# Side-chain swaps in a nanobody against a PadR regulator

The target is the regulatory protein PadR, a PadR family transcriptional regulator from Jiangella alkaliphila.

Target sequence: MQGGCYSASLPSVDDGIPSHWLHGFLDLALLSLLAAGRDYGYGLTQRLAAAGLGEVPGGTIYPALLRLERQGLAAATWESSASGPRRKYFELTAAGVTALAGLAEQWRGFSASITGLAESARDPLR

Starting nanobody binder, numbered sequentially: QVQLVESGGGLVQAEGSLRLSCLVSGDISGLYLMGWYRQAPGKQREFVARISVDGSTSYADSVRGRFTISKDNSKKTLYLQMGSLQPEDTAVYYCRLDGTGAYWGQGTQVTVSS

Backbone model:
Amino acid sequence: MQGGCYSASLPSVDDGIPSHWLHGFLDLALLSLLAAGRDYGYGLTQRLAAAGLGEVPGGTIYPALLRLERQGLAAATWESSASGPRRKYFELTAAGVTALAGLAEQWRGFSASITGLAESARDPLR
Amino acid sequence: QVQLVESGGGLVQAEGSLRLSCLVSGDISGLYLMGWYRQAPGKQREFVARISVDGSTSYADSVRGRFTISKDNSKKTLYLQMGSLQPEDTAVYYCRLDGTGAYWGQGTQVTVSS
Repeated sequence: MQGGCYSASLPSVDDGIPSHWLHGFLDLALLSLLAAGRDYGYGLTQRLAAAGLGEVPGGTIYPALLRLERQGLAAATWESSASGPRRKYFELTAAGVTALAGLAEQWRGFSASITGLAESARDPLR
Repeated sequence: QVQLVESGGGLVQAEGSLRLSCLVSGDISGLYLMGWYRQAPGKQREFVARISVDGSTSYADSVRGRFTISKDNSKKTLYLQMGSLQPEDTAVYYCRLDGTGAYWGQGTQVTVSS
């Protein structure tokens, strides 16, 4: 859409990372967190925030985790709790470990390219 | 640079207790989470417990009600009080800090005999 009829949101530049940046890289971030150990969705949101990547709502995190599971990159297990609702825990599969390694390598190239472009814009003739 | 050093592991009988400690050295500024993970032989590492800077705590379902995470900011030390230990709790336990960087300790072995 559109179009000339709607207010378009400009990217906001505040003390944190623009939120739409993380949405494009959420799979890489989640795979990286799960490489540290299997975990559940709320725990992953806390770890994203501690890493300085902002508060990502459960309505964003859980669909991404389910997508990773459907792709065979993560596997899930429900754990019973005597004192609360069951939690769905995710862990990397062998394919998830391989995917993370590839994405991390691609990220290194991508981030270097974006940085180079951004630095050129700050000082384009130097 | 942040360093984390665990202690307090050992061999304990089922239904017994242990208290793990994690001494933090270096500069910890900003918002962070501290926690414990464990890895049993042949298994992936898994979350056990975490505590935020404001004192809020979370626990894996498998340890809820038996383990208690706490911290002493003046001693820069994180604790895990483990009660009602079972053989399934046998693992290397790792202290971890999540912040703008991520740091692990070297781990301390906990072995629960039946």

Nothing here rests on measurement: the structures and the effects on binding are all predicted.

Step 1. What happens when the binder takes Y to W at position 59 (CDR2) and D to I at position 98 (CDR3)? Prediction: The pair ranks far worse and is dropped. Y59 made a backbone hydrogen bond to target R87, while D98 only grazed target R47 and A50. The variant cannot be placed reliably, and neither swap can be singled out.

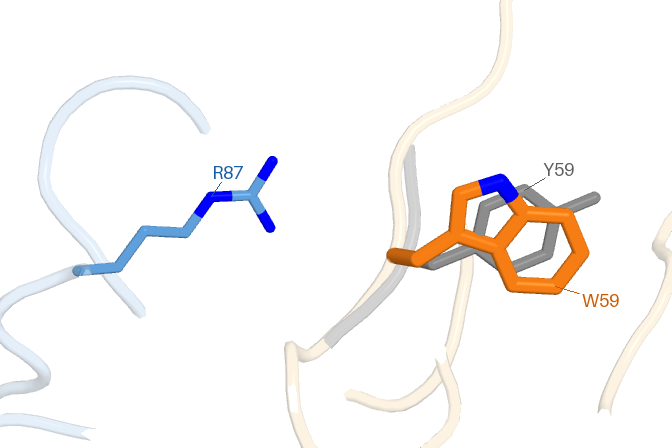
Y to W at position 59 near R87, overlaid on the parent pose, with the old side chain gray, the new one orange and target residues blue. In every panel, a dashed line is a polar contact in that particular model; the text goes by what most predictions agree on, which may be fewer bonds.

Step 2. How does Y to K at binder position 59 fare alone? Prediction: It is strongly disfavored by the calculation, leaving the parent sequence unchanged. No dependable pose emerges. Lysine could still make the backbone bond, but its positive charge may be unwelcome near target R87.

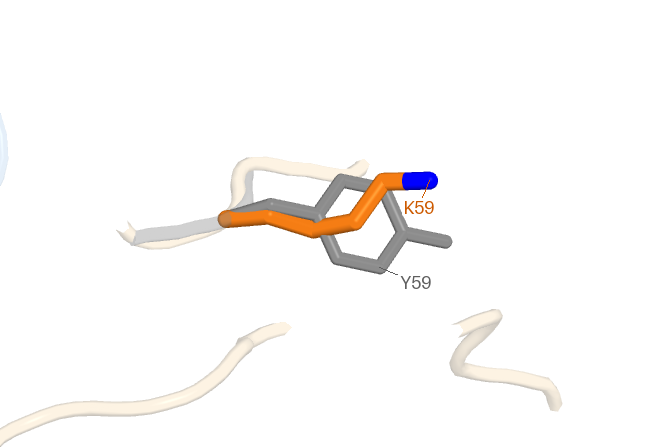
Y to K at position 59 on the parent pose, with no target residue close enough to draw.

Step 3. What about Y to V at the same position? Prediction: Valine ranks worse, though less drastically, and is not kept. The pose is again uncertain. The old bond to target R87 used the main chain, so it does not explain this side-chain preference.

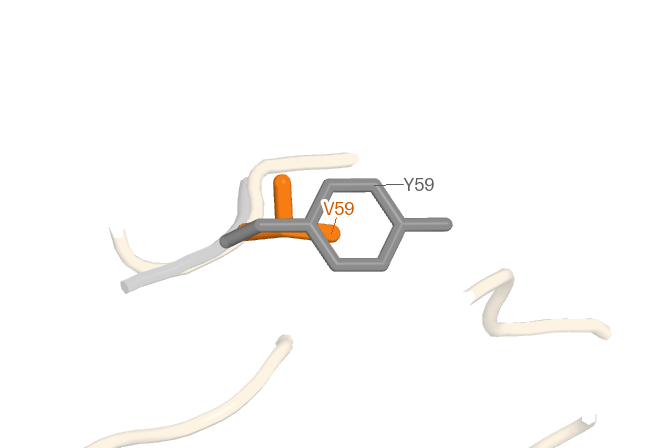
Y to V at position 59, with no target residue within drawing range.

Step 4. What is the effect of L to V at binder position 33, in CDR1? Prediction: This swap is predicted to strengthen binding and enters the parent sequence. Leucine lay against target Q46, R47 and A50, whereas valine rests only on R47. Elsewhere, binder Q44 and D61 lose packing, but binder E46 is no longer near the like-charged target E79. A shorter hydrophobic side chain may let the nanobody settle more comfortably against the helix.

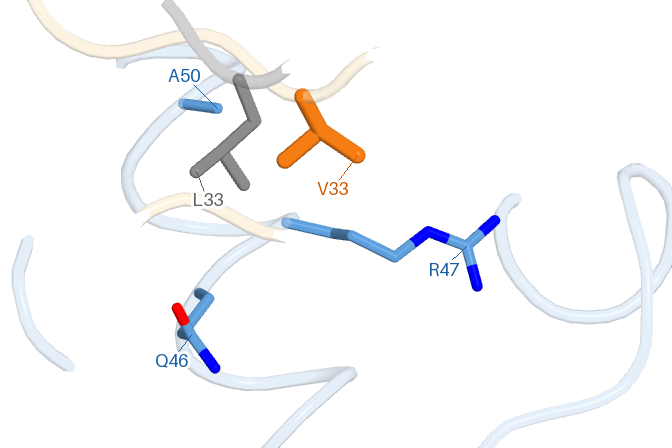
L to V at position 33, with target Q46, R47 and A50.

Step 5. What follows from R to D at binder position 50, in CDR2? Prediction: Binding is predicted to weaken greatly, so arginine stays. It formed a salt bridge with target D39 and hydrogen bonds to the backbone of target A36 and R38, despite lying near the positive target R47. Aspartate, which yields no trustworthy pose, cannot donate those bonds and would probably repel D39.

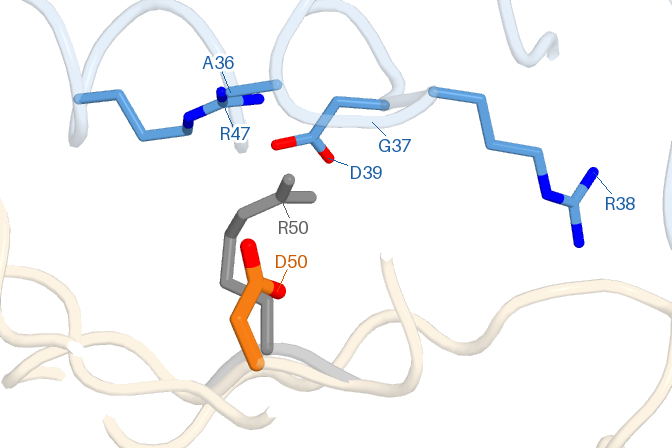
R to D at position 50 on the parent pose, with target A36, R38, D39 and R47.

Step 6. How does S to D at binder position 52, also in CDR2, compare? Prediction: It ranks far worse and is discarded. Serine sat against target Q46, and with aspartate the complex is not convincingly modelled. A larger, charged group may be hard to accommodate against this helix.

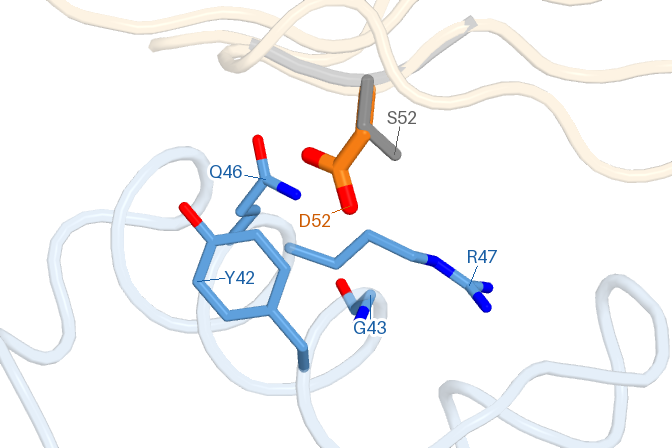
S to D at position 52 on the parent pose, with target Y42, G43, Q46 and R47.

Step 7. Suppose the binder takes D to W at position 54 (CDR2) and D to G at position 98. What results? Prediction: The combination is predicted to be highly deleterious and is set aside. D54 hydrogen-bonded to target Y42 and Q46, while D98 just brushed target A50. Losing the polar bonds could explain the uncertain pose, though glycine may also loosen CDR3.

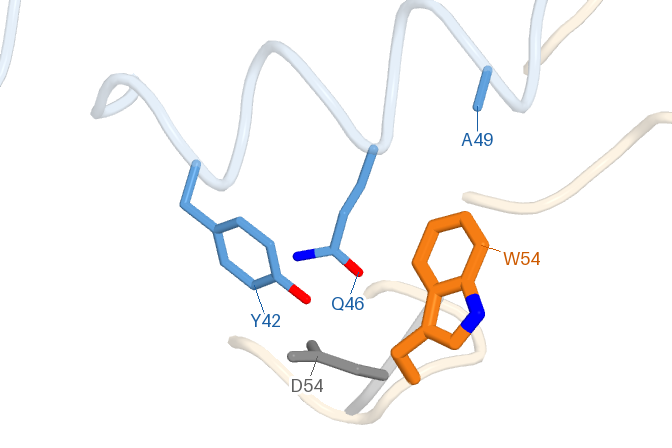
D to W at position 54 on the parent pose, with target Y42, Q46 and A49.

Step 8. What does T to L at binder position 100, in CDR3, do? Prediction: The calculation strongly disfavors it, and threonine remains. T100 hardly met target A50 and A51, yet leucine leaves the binder without a credible placement. Such faint contacts do not explain so large an effect.

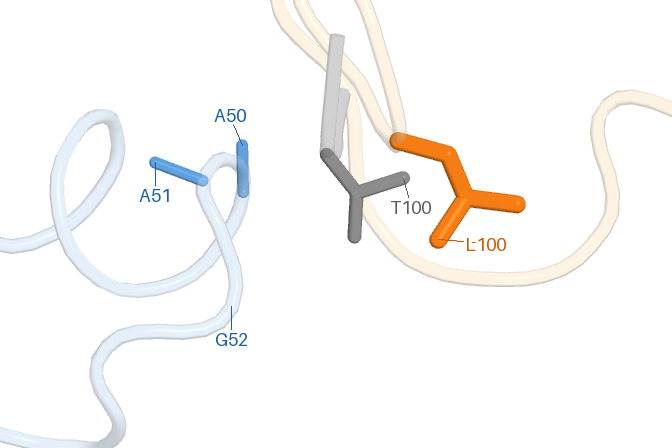
T to L at position 100 on the parent pose, with target A50, A51 and G52.

Step 9. How does the binder fare with V to G at position 33 and D to E at position 98? Prediction: It ranks far worse, and neither swap is retained. Glycine removes the side chain that rested on target R47, and glutamate lengthens one that skimmed target A50. Either could underlie the unresolved pose.

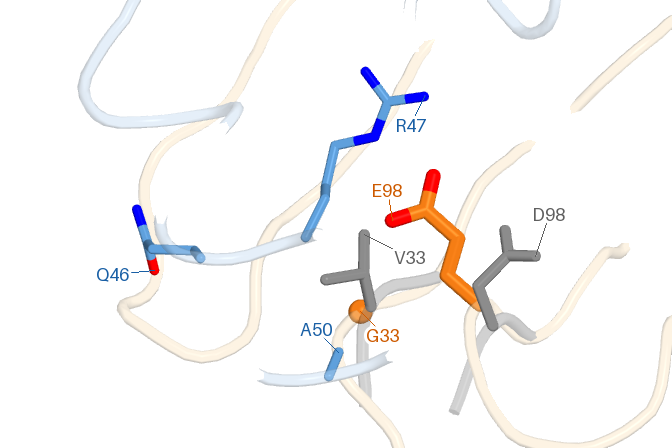
V to G at position 33 and D to E at position 98 on the parent pose, with target Q46, R47 and A50.

Step 10. What happens with D to F at binder position 54 alone? Prediction: The swap is predicted to be very harmful and is rejected. No reliable complex is obtained. A phenyl ring cannot reproduce aspartate's side-chain hydrogen bonds to target Y42 and Q46, suggesting that this site prefers a compact polar group.

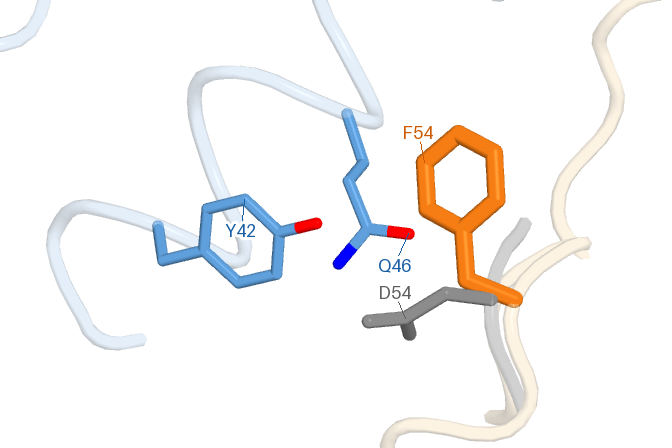
D to F at position 54 on the parent pose, with target Y42 and Q46.

Step 11. What comes of V to A at position 53 with S to F at position 56, both in the binder's CDR2? Prediction: Together they are predicted to weaken binding sharply, so the parent sequence stands. Both residues hydrogen-bonded to target Q46, V53 through its backbone. Phenylalanine lacks serine's hydroxyl, which may account for the doubtful pose, but alanine could contribute too.

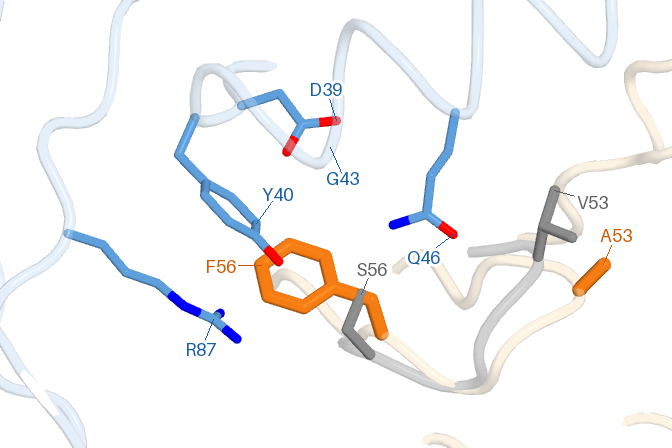
V to A at position 53 and S to F at position 56 on the parent pose, with target D39, Y40, G43, Q46 and R87.

Step 12. What if the binder takes V to L at position 33 and G to Y at position 99, in CDR3? Prediction: This variant ranks far worse and goes no further. V33 leaned on target R47, and G99 lay at the fringe of target A50 and A51. Leucine reverses an earlier gain, but it allowed a defined pose in the starting design, so the lack of one here casts suspicion on tyrosine.

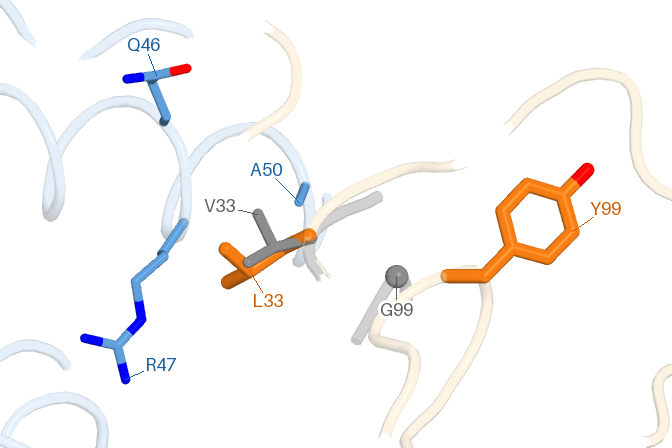
V to L at position 33 and G to Y at position 99 on the parent pose, with target Q46, R47 and A50.

Step 13. How does R to Y at binder position 50 turn out? Prediction: Tyrosine is heavily disfavored by the calculation and is not adopted. It gives no dependable pose and cannot form the salt bridge to target D39. Together with step 5, this suggests that arginine's charge and reach matter.

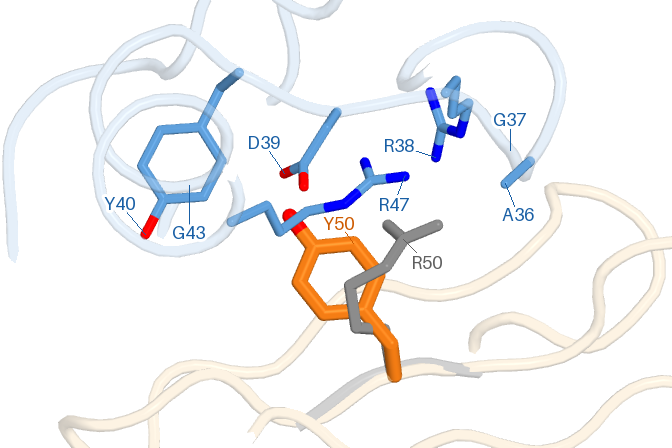
R to Y at position 50 on the parent pose, with target A36, R38, D39, Y40 and R47.

Step 14. What is the effect of D to E at position 54 with S to T at position 58, both in the binder's CDR2? Prediction: The pair is predicted to be strongly deleterious and is dropped. D54 bonded to target Y42 and Q46, and S58 to target D39. Both swaps preserve the functional group, so the loss of a clear pose may reflect tight geometric demands at either site.

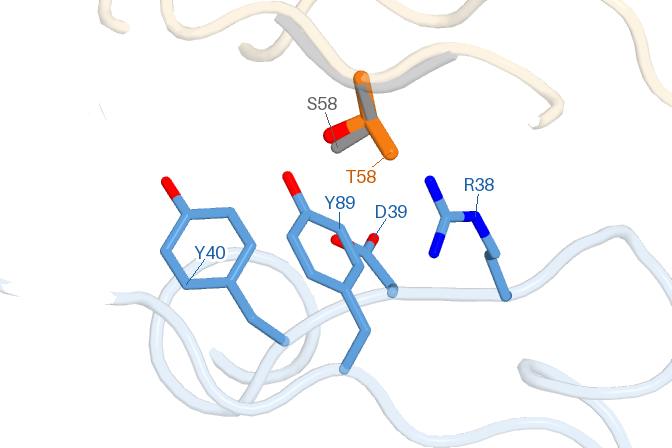
S to T at position 58 on the parent pose, with target R38, D39, Y40 and Y89.

Step 15. And S to T at binder position 58 with G to Y at position 99? Prediction: These rank far worse, leaving the parent sequence intact. The binder's placement is uncertain. Threonine's methyl might disturb the hydrogen bond to target D39, or tyrosine might crowd target A50 and A51, but neither swap is tested alone.

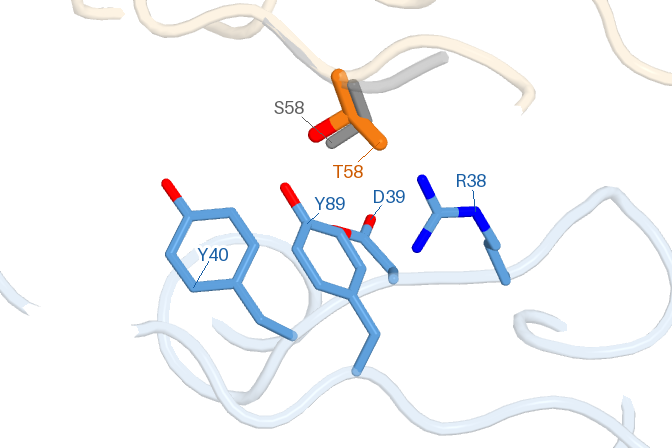
S to T at position 58, with target R38, D39, Y40 and Y89.

Step 16. How do L to T at binder position 31, in CDR1, and G to Q at position 99 fare? Prediction: They are predicted to be beneficial, and both join the parent sequence. T31 only grazes target A49 and A50, where leucine packed, and Q99 touches target A50 and A51 as lightly as glycine did. The gain may arise elsewhere: binder Q44 regains its packing on target E91, and binder D61 adds a hydrogen bond to target Y89. Neither swap can be credited separately.

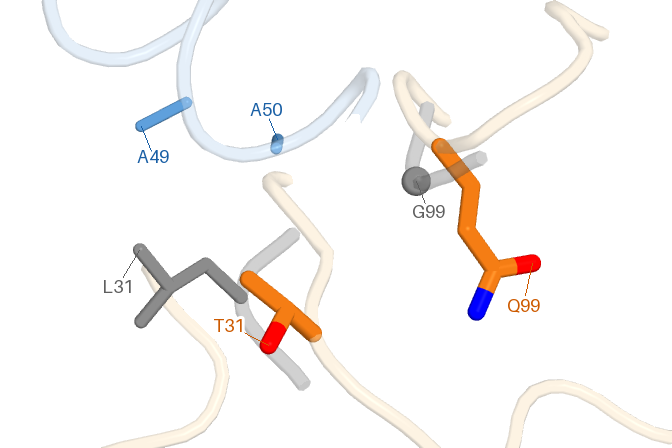
L to T at position 31 and G to Q at position 99, with target A49 and A50.

Step 17. What follows from T to Y at binder position 31 with R to F at position 96, in CDR3? Prediction: Binding is predicted to weaken severely, and both are discarded. T31 was marginal to the interface, while R96 rested on target A36 near the like-charged target R47. Removing that repulsion might seem useful, but no credible pose results, perhaps because one or both rings fit poorly.

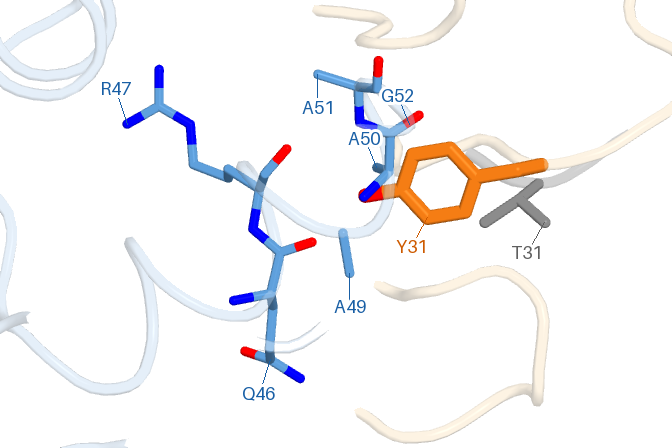
T to Y at position 31 on the parent pose, with target Q46, R47, A49, A50 and A51.

Step 18. What about T to E at binder position 31 alone? Prediction: Glutamate ranks worse, so threonine stays. It brushes only target A50, and the pose shifts. Binder Y37 trades its hydrogen bond to target R47 for one to the backbone of target A36, binder V33 moves from target A50 to R47, and binder Q44 leaves target E91. A charge may be poorly suited to this alanine-rich patch.

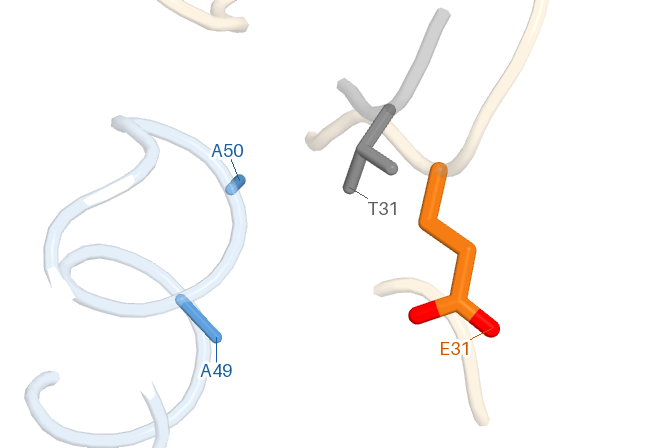
T to E at position 31, with target A49 and A50.

Step 19. What does Y to T at binder position 59 do? Prediction: It is predicted to be helpful and is carried forward. The backbone hydrogen bond to target R87 persists, so the contacts do not explain the gain. Threonine shares a hydroxyl with tyrosine that W, K and V lack, which may matter, although those were tried in an earlier parent sequence.

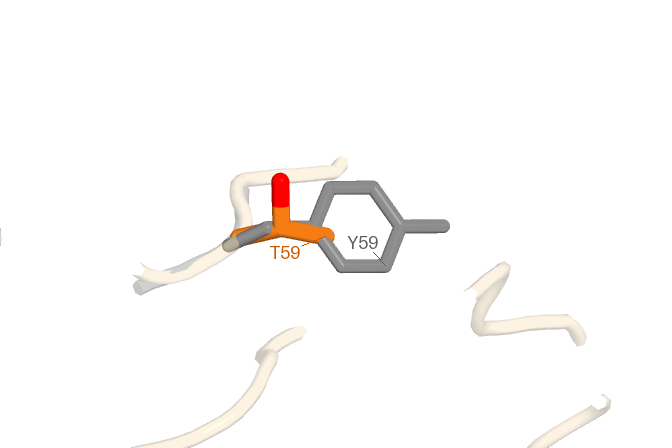
Y to T at position 59, with no target residue near enough to draw.

The best design carries T31, V33, T59 and Q99. It ranks far better than the start, and its predicted interface is moderately confident.

Final sequence: QVQLVESGGGLVQAEGSLRLSCLVSGDISGTYVMGWYRQAPGKQREFVARISVDGSTSTADSVRGRFTISKDNSKKTLYLQMGSLQPEDTAVYYCRLDQTGAYWGQGTQVTVSS

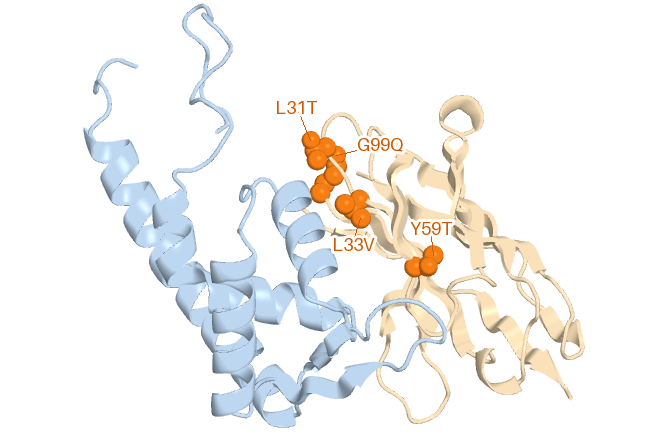
The final complex, with the target pale blue, the binder pale orange and the changed side chains as orange spheres.

For this target, the predictions favor a polar interface carried largely by the nanobody's framework, whose contacts go untested here. Binder R45 and F47 pair their backbones with target R38, and F47 covers target D39 and Y40. Acidic binder E46 and D61 form salt bridges with target R38 and R87, while binder Y37, Q44 and R64 hydrogen-bond to target R47, the L92 backbone, and S81 and S83, respectively.

In the binder's loops, the predictions favor arginine at 50 for target D39, aspartate at 98 for target R47, a compact hydrophobic valine at 33 against target A50, and threonine at 59. Threonine at 31 and glutamine at 99 are favored as a pair. The calculation argues against a negative charge at 31, 50 or 52, leucine at 100, and disturbing the small polar residues of CDR2. Every variant that introduces an aromatic side chain ranks far worse, though many also carry a second swap.